# Designing a minibinder for biotin carboxyl carrier protein

The target is the biotin carboxyl carrier protein of bacterial acetyl-CoA carboxylase.

Target sequence: MKIYKVKVNGKVYEVELEAVSESAETIKTEAAPAQAAAPKAAVSGGNAVVKAPIAGKVLSIKVKVGDVVKKGQVVAVIEAMKLENEVPSTEEGTVTEIKANVGAAVNNGDALIVLG

Starting binder sequence: SYYERTYTAKTEADRKILLKAHMDFMQMIADEFPGEKRVMRILREINRFFMKNLMSGEPITVTYETYDN

Predicted complex (target, then binder):
């Protein structure tokens, strides 16, 4: 029996399948820590663009033009390698344009959402 | 047996390498447990947290382990 463990910045996920037993997941949800970043540096003289982090197919767009988004807010879902990958916004702002279409293929670095 | 690999990504080039390694590891798990809805749910949670941290602009450290029990 193999056990797979993934640790991301200190948060540990463990994947274990014993013979179809209904496993009680050892991952109990922790309250999401609210992290306010110190506002430094990011000088934006123009529009911010949320880009696809991976190549895949756009499954959904979670926002529309005029919506206000926060840094870290999920704005799109891309399917890659049969897994749904939520795309968080890298910036905060108001959506001024949606460049991606649901069902369309995208490449790494393709623009999805423009923020103003 | 025991397998462990740790990645630290500080640059955009590092993040591209890490993303490939991450998706390869996720695919390996998915291939081993085809059709297991519980496994797919966990993989989606891992991807969600991974992507949030990868795209934060901060350095990210990820460790992948496999071992027999």
């Amino acid at each position: 029996m193999k056990i797979y463990k993934v640790k991301v910045n200190g948060k540990v996920y463990e994947v274990e399948l014993e013979a179809v037993s209904e496993s009680a997941e050892t991952i109990k949800t922790e309250a999401a820590p609210a992290q306010a970043a110190a506002p430094k540096a990011a000088v934006s003289g123009g529009n911010a663009v949320v880009k696809a982090p991976i190549a895949g197919k756009v499954l959904s767009i979670k926002v529309k033009v005029g919506d206000v988004v926060k840094k870290g807010q999920v704005v799109a879902v891309i399917e890659a390698m049969k897994l749904e990958n939520e795309v968080p916004s890298t910036e905060e702002g108001t959506v001024t344009e949606i460049k991606a279409n649901v069902g369309a293929a995208v490449n790494n670095g393709d623009a999805l959402i423009v923020l103003g | 047996s025991y397998y462990e690999r740790t990645y630290t990504a500080k640059t955009e080039a590092d993040r591209k390498i890490l993303l490939k390694a991450h998706m390869d590891f996720m695919q390996m798990i998915a291939d081993e447990f085809p059709g297991e809805k519980r496994v797919m749910r966990i993989l989606r949670e891992i991807n969600r947290f991974f992507m949030k941290n990868l795209m934060s602009g901060e350095p990210i450290t990820v460790t992948y382990e496999t071992y027999d029990n």

All structures and binding effects here are computed, and only experiments could confirm them.

1. What happens when the starting binder, our baseline, receives L19Q, M23E, V39K and Y64F? Its Leu19, Met23 and Tyr64 rest against target Ile54, Met81 and Val6 respectively, while Val39 grazes Val15. Computed binding goes down, and no reliable pose emerges. Placing polar or charged groups against hydrophobic partners may be costly, but no single mutation can be blamed.

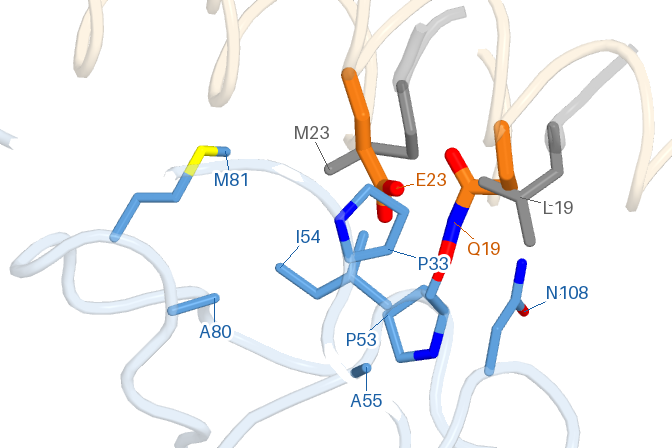
L19Q and M23E near target Ile54 and Met81, with old side chains gray, new ones orange and target residues blue. In every panel, a dashed line is a polar contact in that particular model; the text follows the consensus of the predictions, so the two can differ.

2. How does T61S fare, given that binder Thr61 hydrogen-bonds with target Asn9 through the backbone? Computed binding holds steady, and the baseline stays. Serine keeps the same bonds, suggesting that threonine's methyl group adds little.

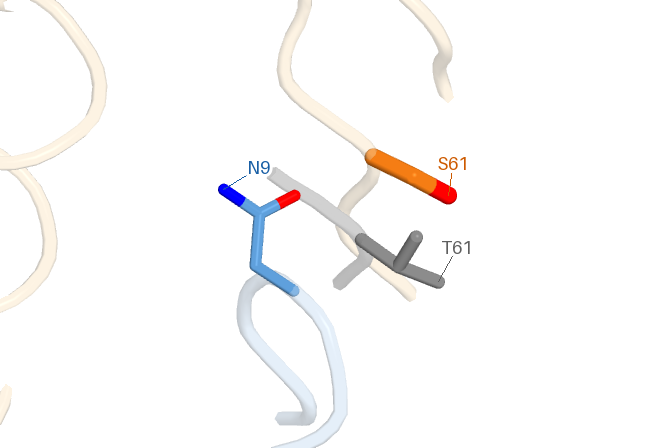
T61S beside target Asn9.

3. What do V39L, I46Y, N47F and E65D do together? Binder Val39 skims target Val15, Ile46 contacts Val6 and Tyr13, Asn47 hydrogen-bonds to Asn85, and Glu65 pairs backbones with Lys5. The calculation disfavors this design, and it is dropped. Its placement on the target is uncertain, so crowding by the new aromatic rings is only a guess.

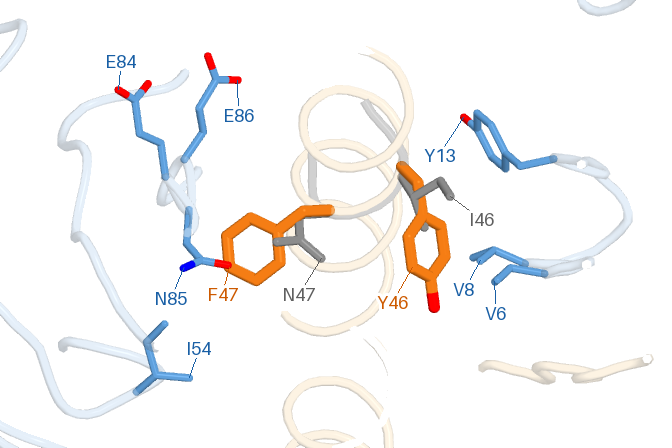
I46Y and N47F laid onto the earlier pose, near target Val6, Tyr13 and Asn85.

4. Binder Thr66 lies against target Tyr4, so what follows from T66F? Predicted binding is about the same, and threonine is retained. The ring touches target Lys2 as well as Tyr4, and binder Glu32 gains a salt bridge to Lys2, all without a clear benefit.

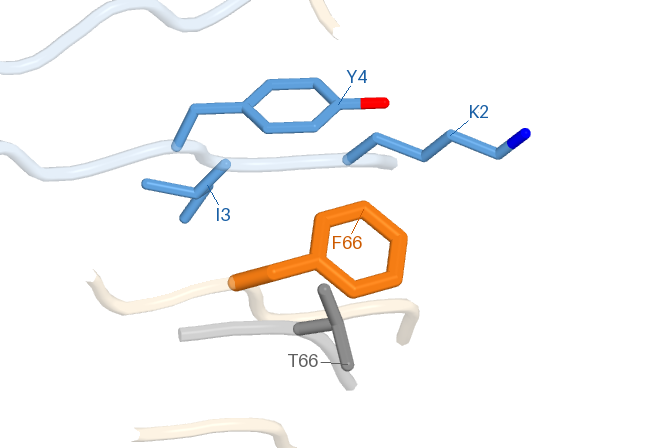
T66F with target Lys2, Ile3 and Tyr4.

5. What is the effect of M51W, where the binder's methionine meets target Pro53? Computed binding goes up, making this the new baseline. Trp51 spreads across target Pro53, Ile54 and Asn85 and hydrogen-bonds to Asn85, while binder Asn47 bonds to the backbone of target Glu84. A broad ring carrying a hydrogen-bond donor probably suits this partly nonpolar, partly polar patch.

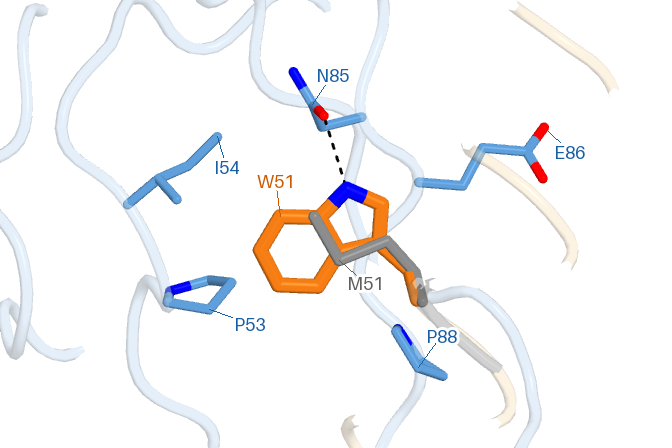
M51W near target Pro53, Ile54 and Asn85, with the old binder laid onto the new pose.

6. How does the binder respond to D14R, M40L, I42E and Y67F? Its Asp14 has no lasting target contact, Met40 brushes target Lys82 and Leu83, Ile42 brushes Val15, and Tyr67 meets Ile3 through both backbone and side chain. The combination is disfavored by the calculation and set aside. Phe67 keeps those contacts and adds target Lys5, Leu40 only grazes Leu83, and Arg14 stays clear. Glu42 lies near target Glu14 and Val15, and binder Val39 loses Val15. An acid beside acidic and nonpolar neighbors could be responsible, though that is not tested alone.

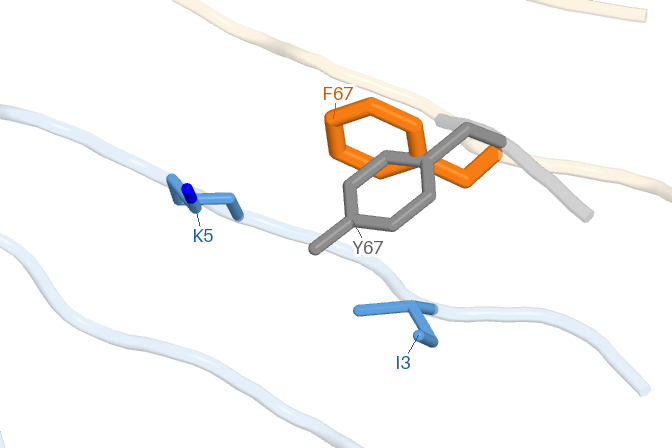
Y67F beside target Ile3 and Lys5, with the old binder laid onto the new pose.

7. In the present baseline, binder Thr66 touches target Lys2 and Tyr4; what does T66K do? The calculation shows no real preference, so the baseline stands. Lys66 contacts only Tyr4, while binder Glu32 forms a salt bridge with target Lys2. With threonine, phenylalanine and lysine performing alike, this position seems tolerant.

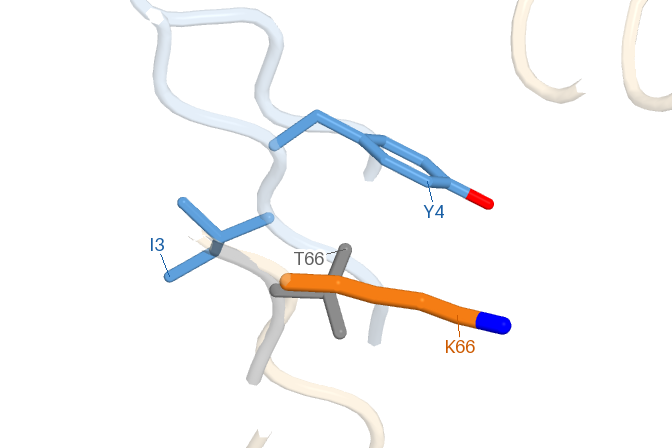
T66K near target Ile3 and Tyr4, with the old binder laid onto the new pose.

8. What comes of F49Y, at a binder ring that sits against target Val8, Lys11 and Tyr13? Computed binding hardly moves, and phenylalanine stays. Tyrosine keeps the same partners, so the ring probably matters more than the added hydroxyl.

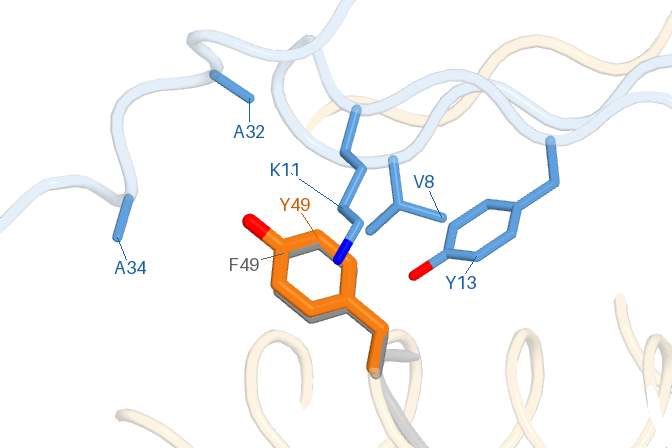
F49Y among target Val8, Lys11 and Tyr13, with the old binder laid onto the new pose.

9. Where do I29M, V39M, K52L and T66K lead? Binder Ile29 contacts target Tyr4, Val39 contacts Val15, Lys52 just reaches Pro88, and Thr66 touches Lys2 and Tyr4. The calculation favors this design, and all four mutations enter the baseline. Met29 spans target Tyr4 and Val15, Met39 shifts to Leu17, and Leu52 settles against Gly72 and Pro88. Lys66 keeps Tyr4 but approaches the like-charged target Lys2, which pairs with binder Glu32. Since T66K alone changed little, the gain plausibly comes from nonpolar packing by the other three, whose shares cannot be separated.

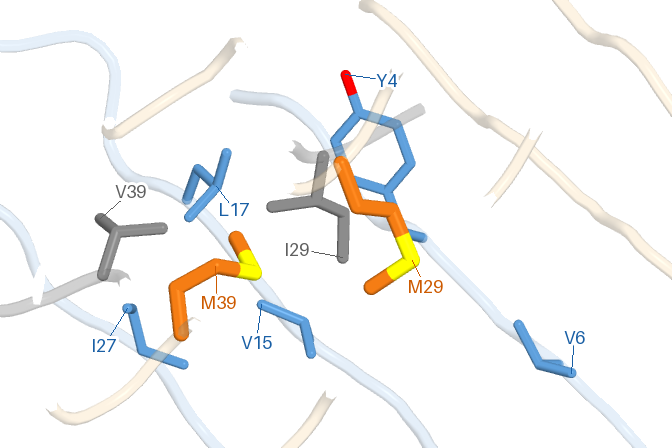
I29M and V39M near target Tyr4, Val15 and Leu17.

10. Binder Thr63 pairs its backbone with target Lys7, so how does T63L turn out? Computed binding falls sharply, and the mutation is discarded. Leucine preserves the pairing and even packs against Lys7, so the local contacts do not explain such a drop. One possibility is that β-branched threonine supports the binder's strand better.

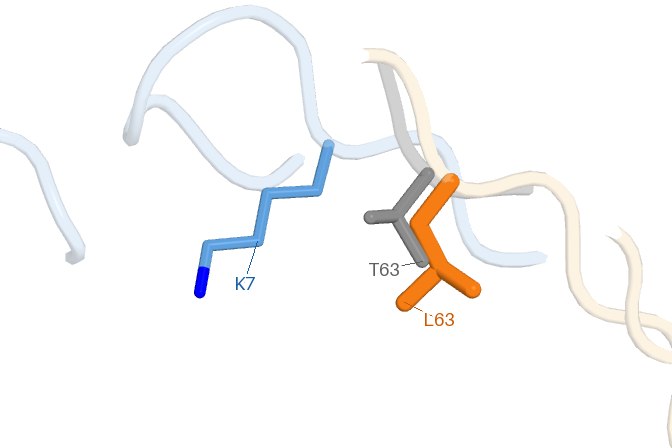
T63L beside target Lys7.

11. What does N47R do, where the binder's asparagine hydrogen-bonds to target Asn85? It is strongly disfavored by the calculation, and Asn47 remains. Arginine bonds to the backbone of target Glu84 instead, while binder Met40 and Leu43 lose target Leu83 and binder Met23 loses Ile54. The long side chain may disturb the surrounding hydrophobic packing.

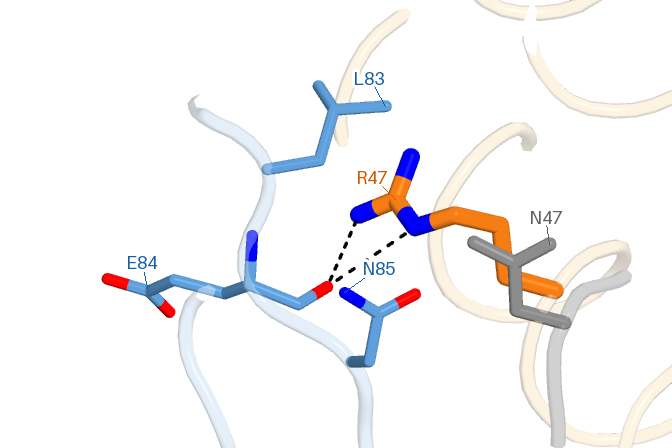
N47R near target Leu83, Glu84 and Asn85.

12. How does I46M play out, at a binder position facing target Val6 and Tyr13? Computed binding rises, and Met46 joins the baseline. It keeps both partners and adds target Val8. Elsewhere, binder Met26 gains target Met81 and Leu83, although binder Asn47 loses its bond to target Asn85. A flexible, unbranched chain probably fits this surface better than isoleucine does.

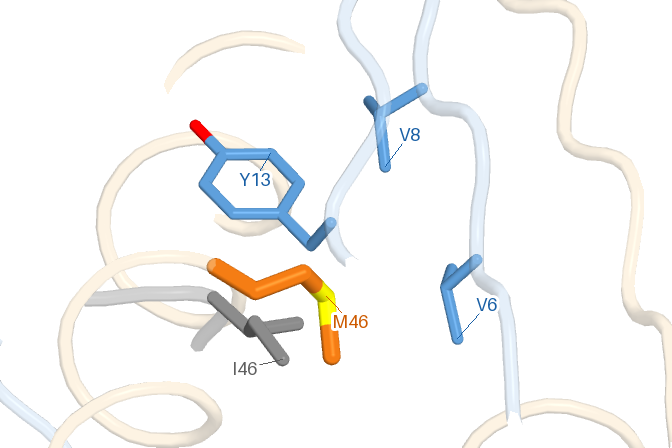
I46M with target Val6, Val8 and Tyr13.

13. Binder Trp51 now covers target Pro53, Ile54, Met81, Asn85 and Pro88, with a hydrogen bond to Asn85; what happens with W51S? Computed binding goes down steeply, so tryptophan is kept. Serine touches only the prolines and lacks that hydrogen bond. Together with M51W, this suggests that the patch needs a large side chain to cover it.

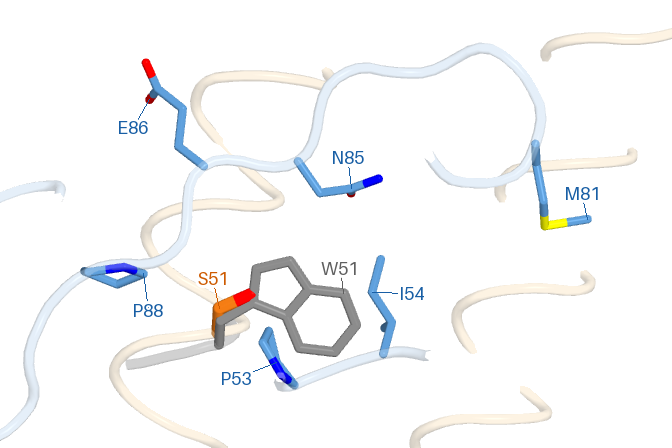
W51S near target Pro53, Ile54, Met81, Asn85 and Pro88.

14. What is the result of Y67M, where the binder's tyrosine both pairs backbones with target Ile3 and leans on it? Predicted binding is essentially unchanged, as is the baseline. Methionine maintains both interactions, so an aromatic ring appears unnecessary here.

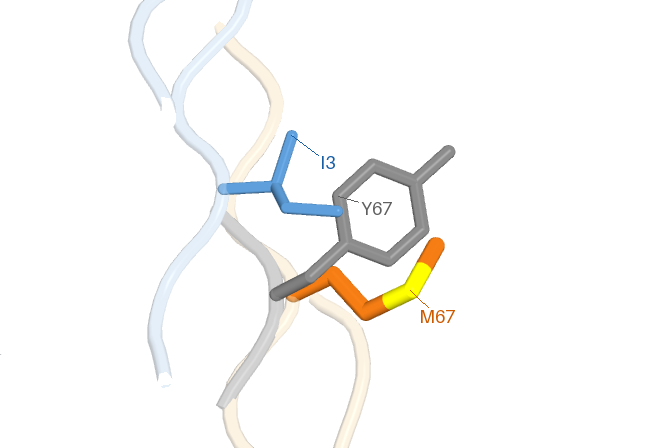
Y67M beside target Ile3, with the old binder laid onto the new pose.

15. What follows when F49I replaces the binder ring lying against target Val8, Lys11 and Tyr13? The calculation heavily disfavors it, and it is not carried forward. Isoleucine retains only Tyr13, and binder Asp31 loses a salt bridge to target Lys82. Because tyrosine was tolerated, an aromatic ring's shape and reach probably matter beyond hydrophobicity alone.

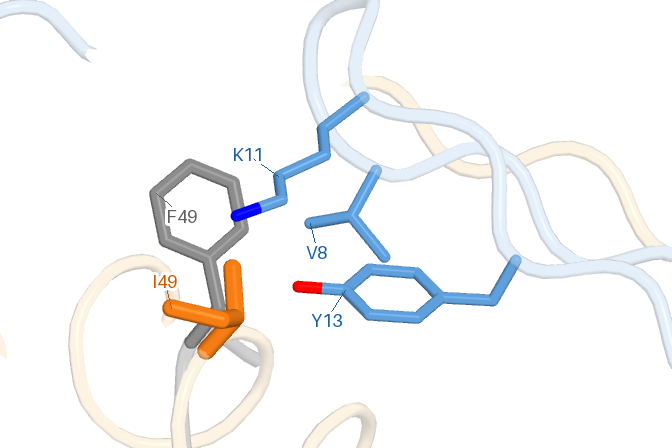
F49I with target Val8, Lys11 and Tyr13.

16. Binder Gln27 makes only glancing contact with target Met81 and Lys82, so what does Q27L bring? The mutation is favored by the calculation and adopted. Leucine packs against both, and binder His22 also gains contact with target Met81. A nonpolar side chain likely suits methionine and the hydrocarbon stem of lysine better than an amide does.

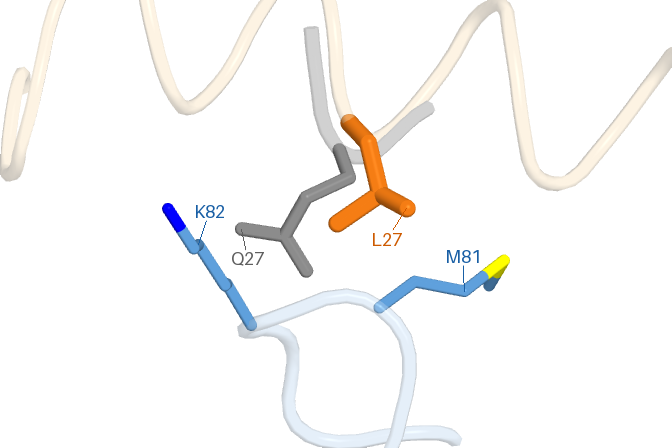
Q27L beside target Met81 and Lys82.

This last design is the best overall, combining Q27L, I29M, V39M, I46M, M51W, K52L and T66K. Its predicted binding is far better than the starting binder's, and its interface is modelled with confidence.

Final binder sequence: SYYERTYTAKTEADRKILLKAHMDFMLMMADEFPGEKRMMRILREMNRFFWLNLMSGEPITVTYEKYDN

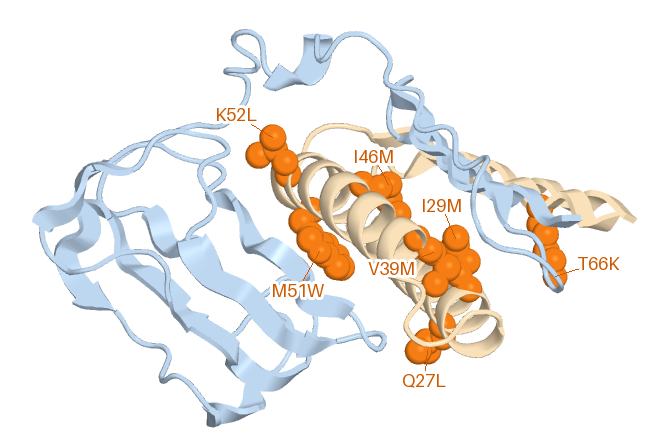
The final complex, with the target pale blue, the binder pale orange and side chains that differ from the start as orange spheres.

For this target, the predictions favor a binder strand, running from position 61 to 69, that pairs with the target's backbone between Met1 and Asn9, alongside helices that cover its hydrophobic patches. The clearest preferences are binder Trp51 over target Pro53, Ile54 and Asn85, and an aromatic ring at binder position 49 against target Val8, Lys11 and Tyr13. Flexible Met46 suits target Val6, Val8 and Tyr13, and nonpolar Leu27 suits target Met81 and Lys82. Binder Met29, Met39 and Leu52 are supported only as a group.

Binder positions 61, 66 and 67 tolerate the single substitutions tried. The calculations argue against a small residue at binder position 51, isoleucine at 49, arginine at 47 and leucine at 63. More tentatively, they discourage adding charges opposite the target's hydrophobic residues.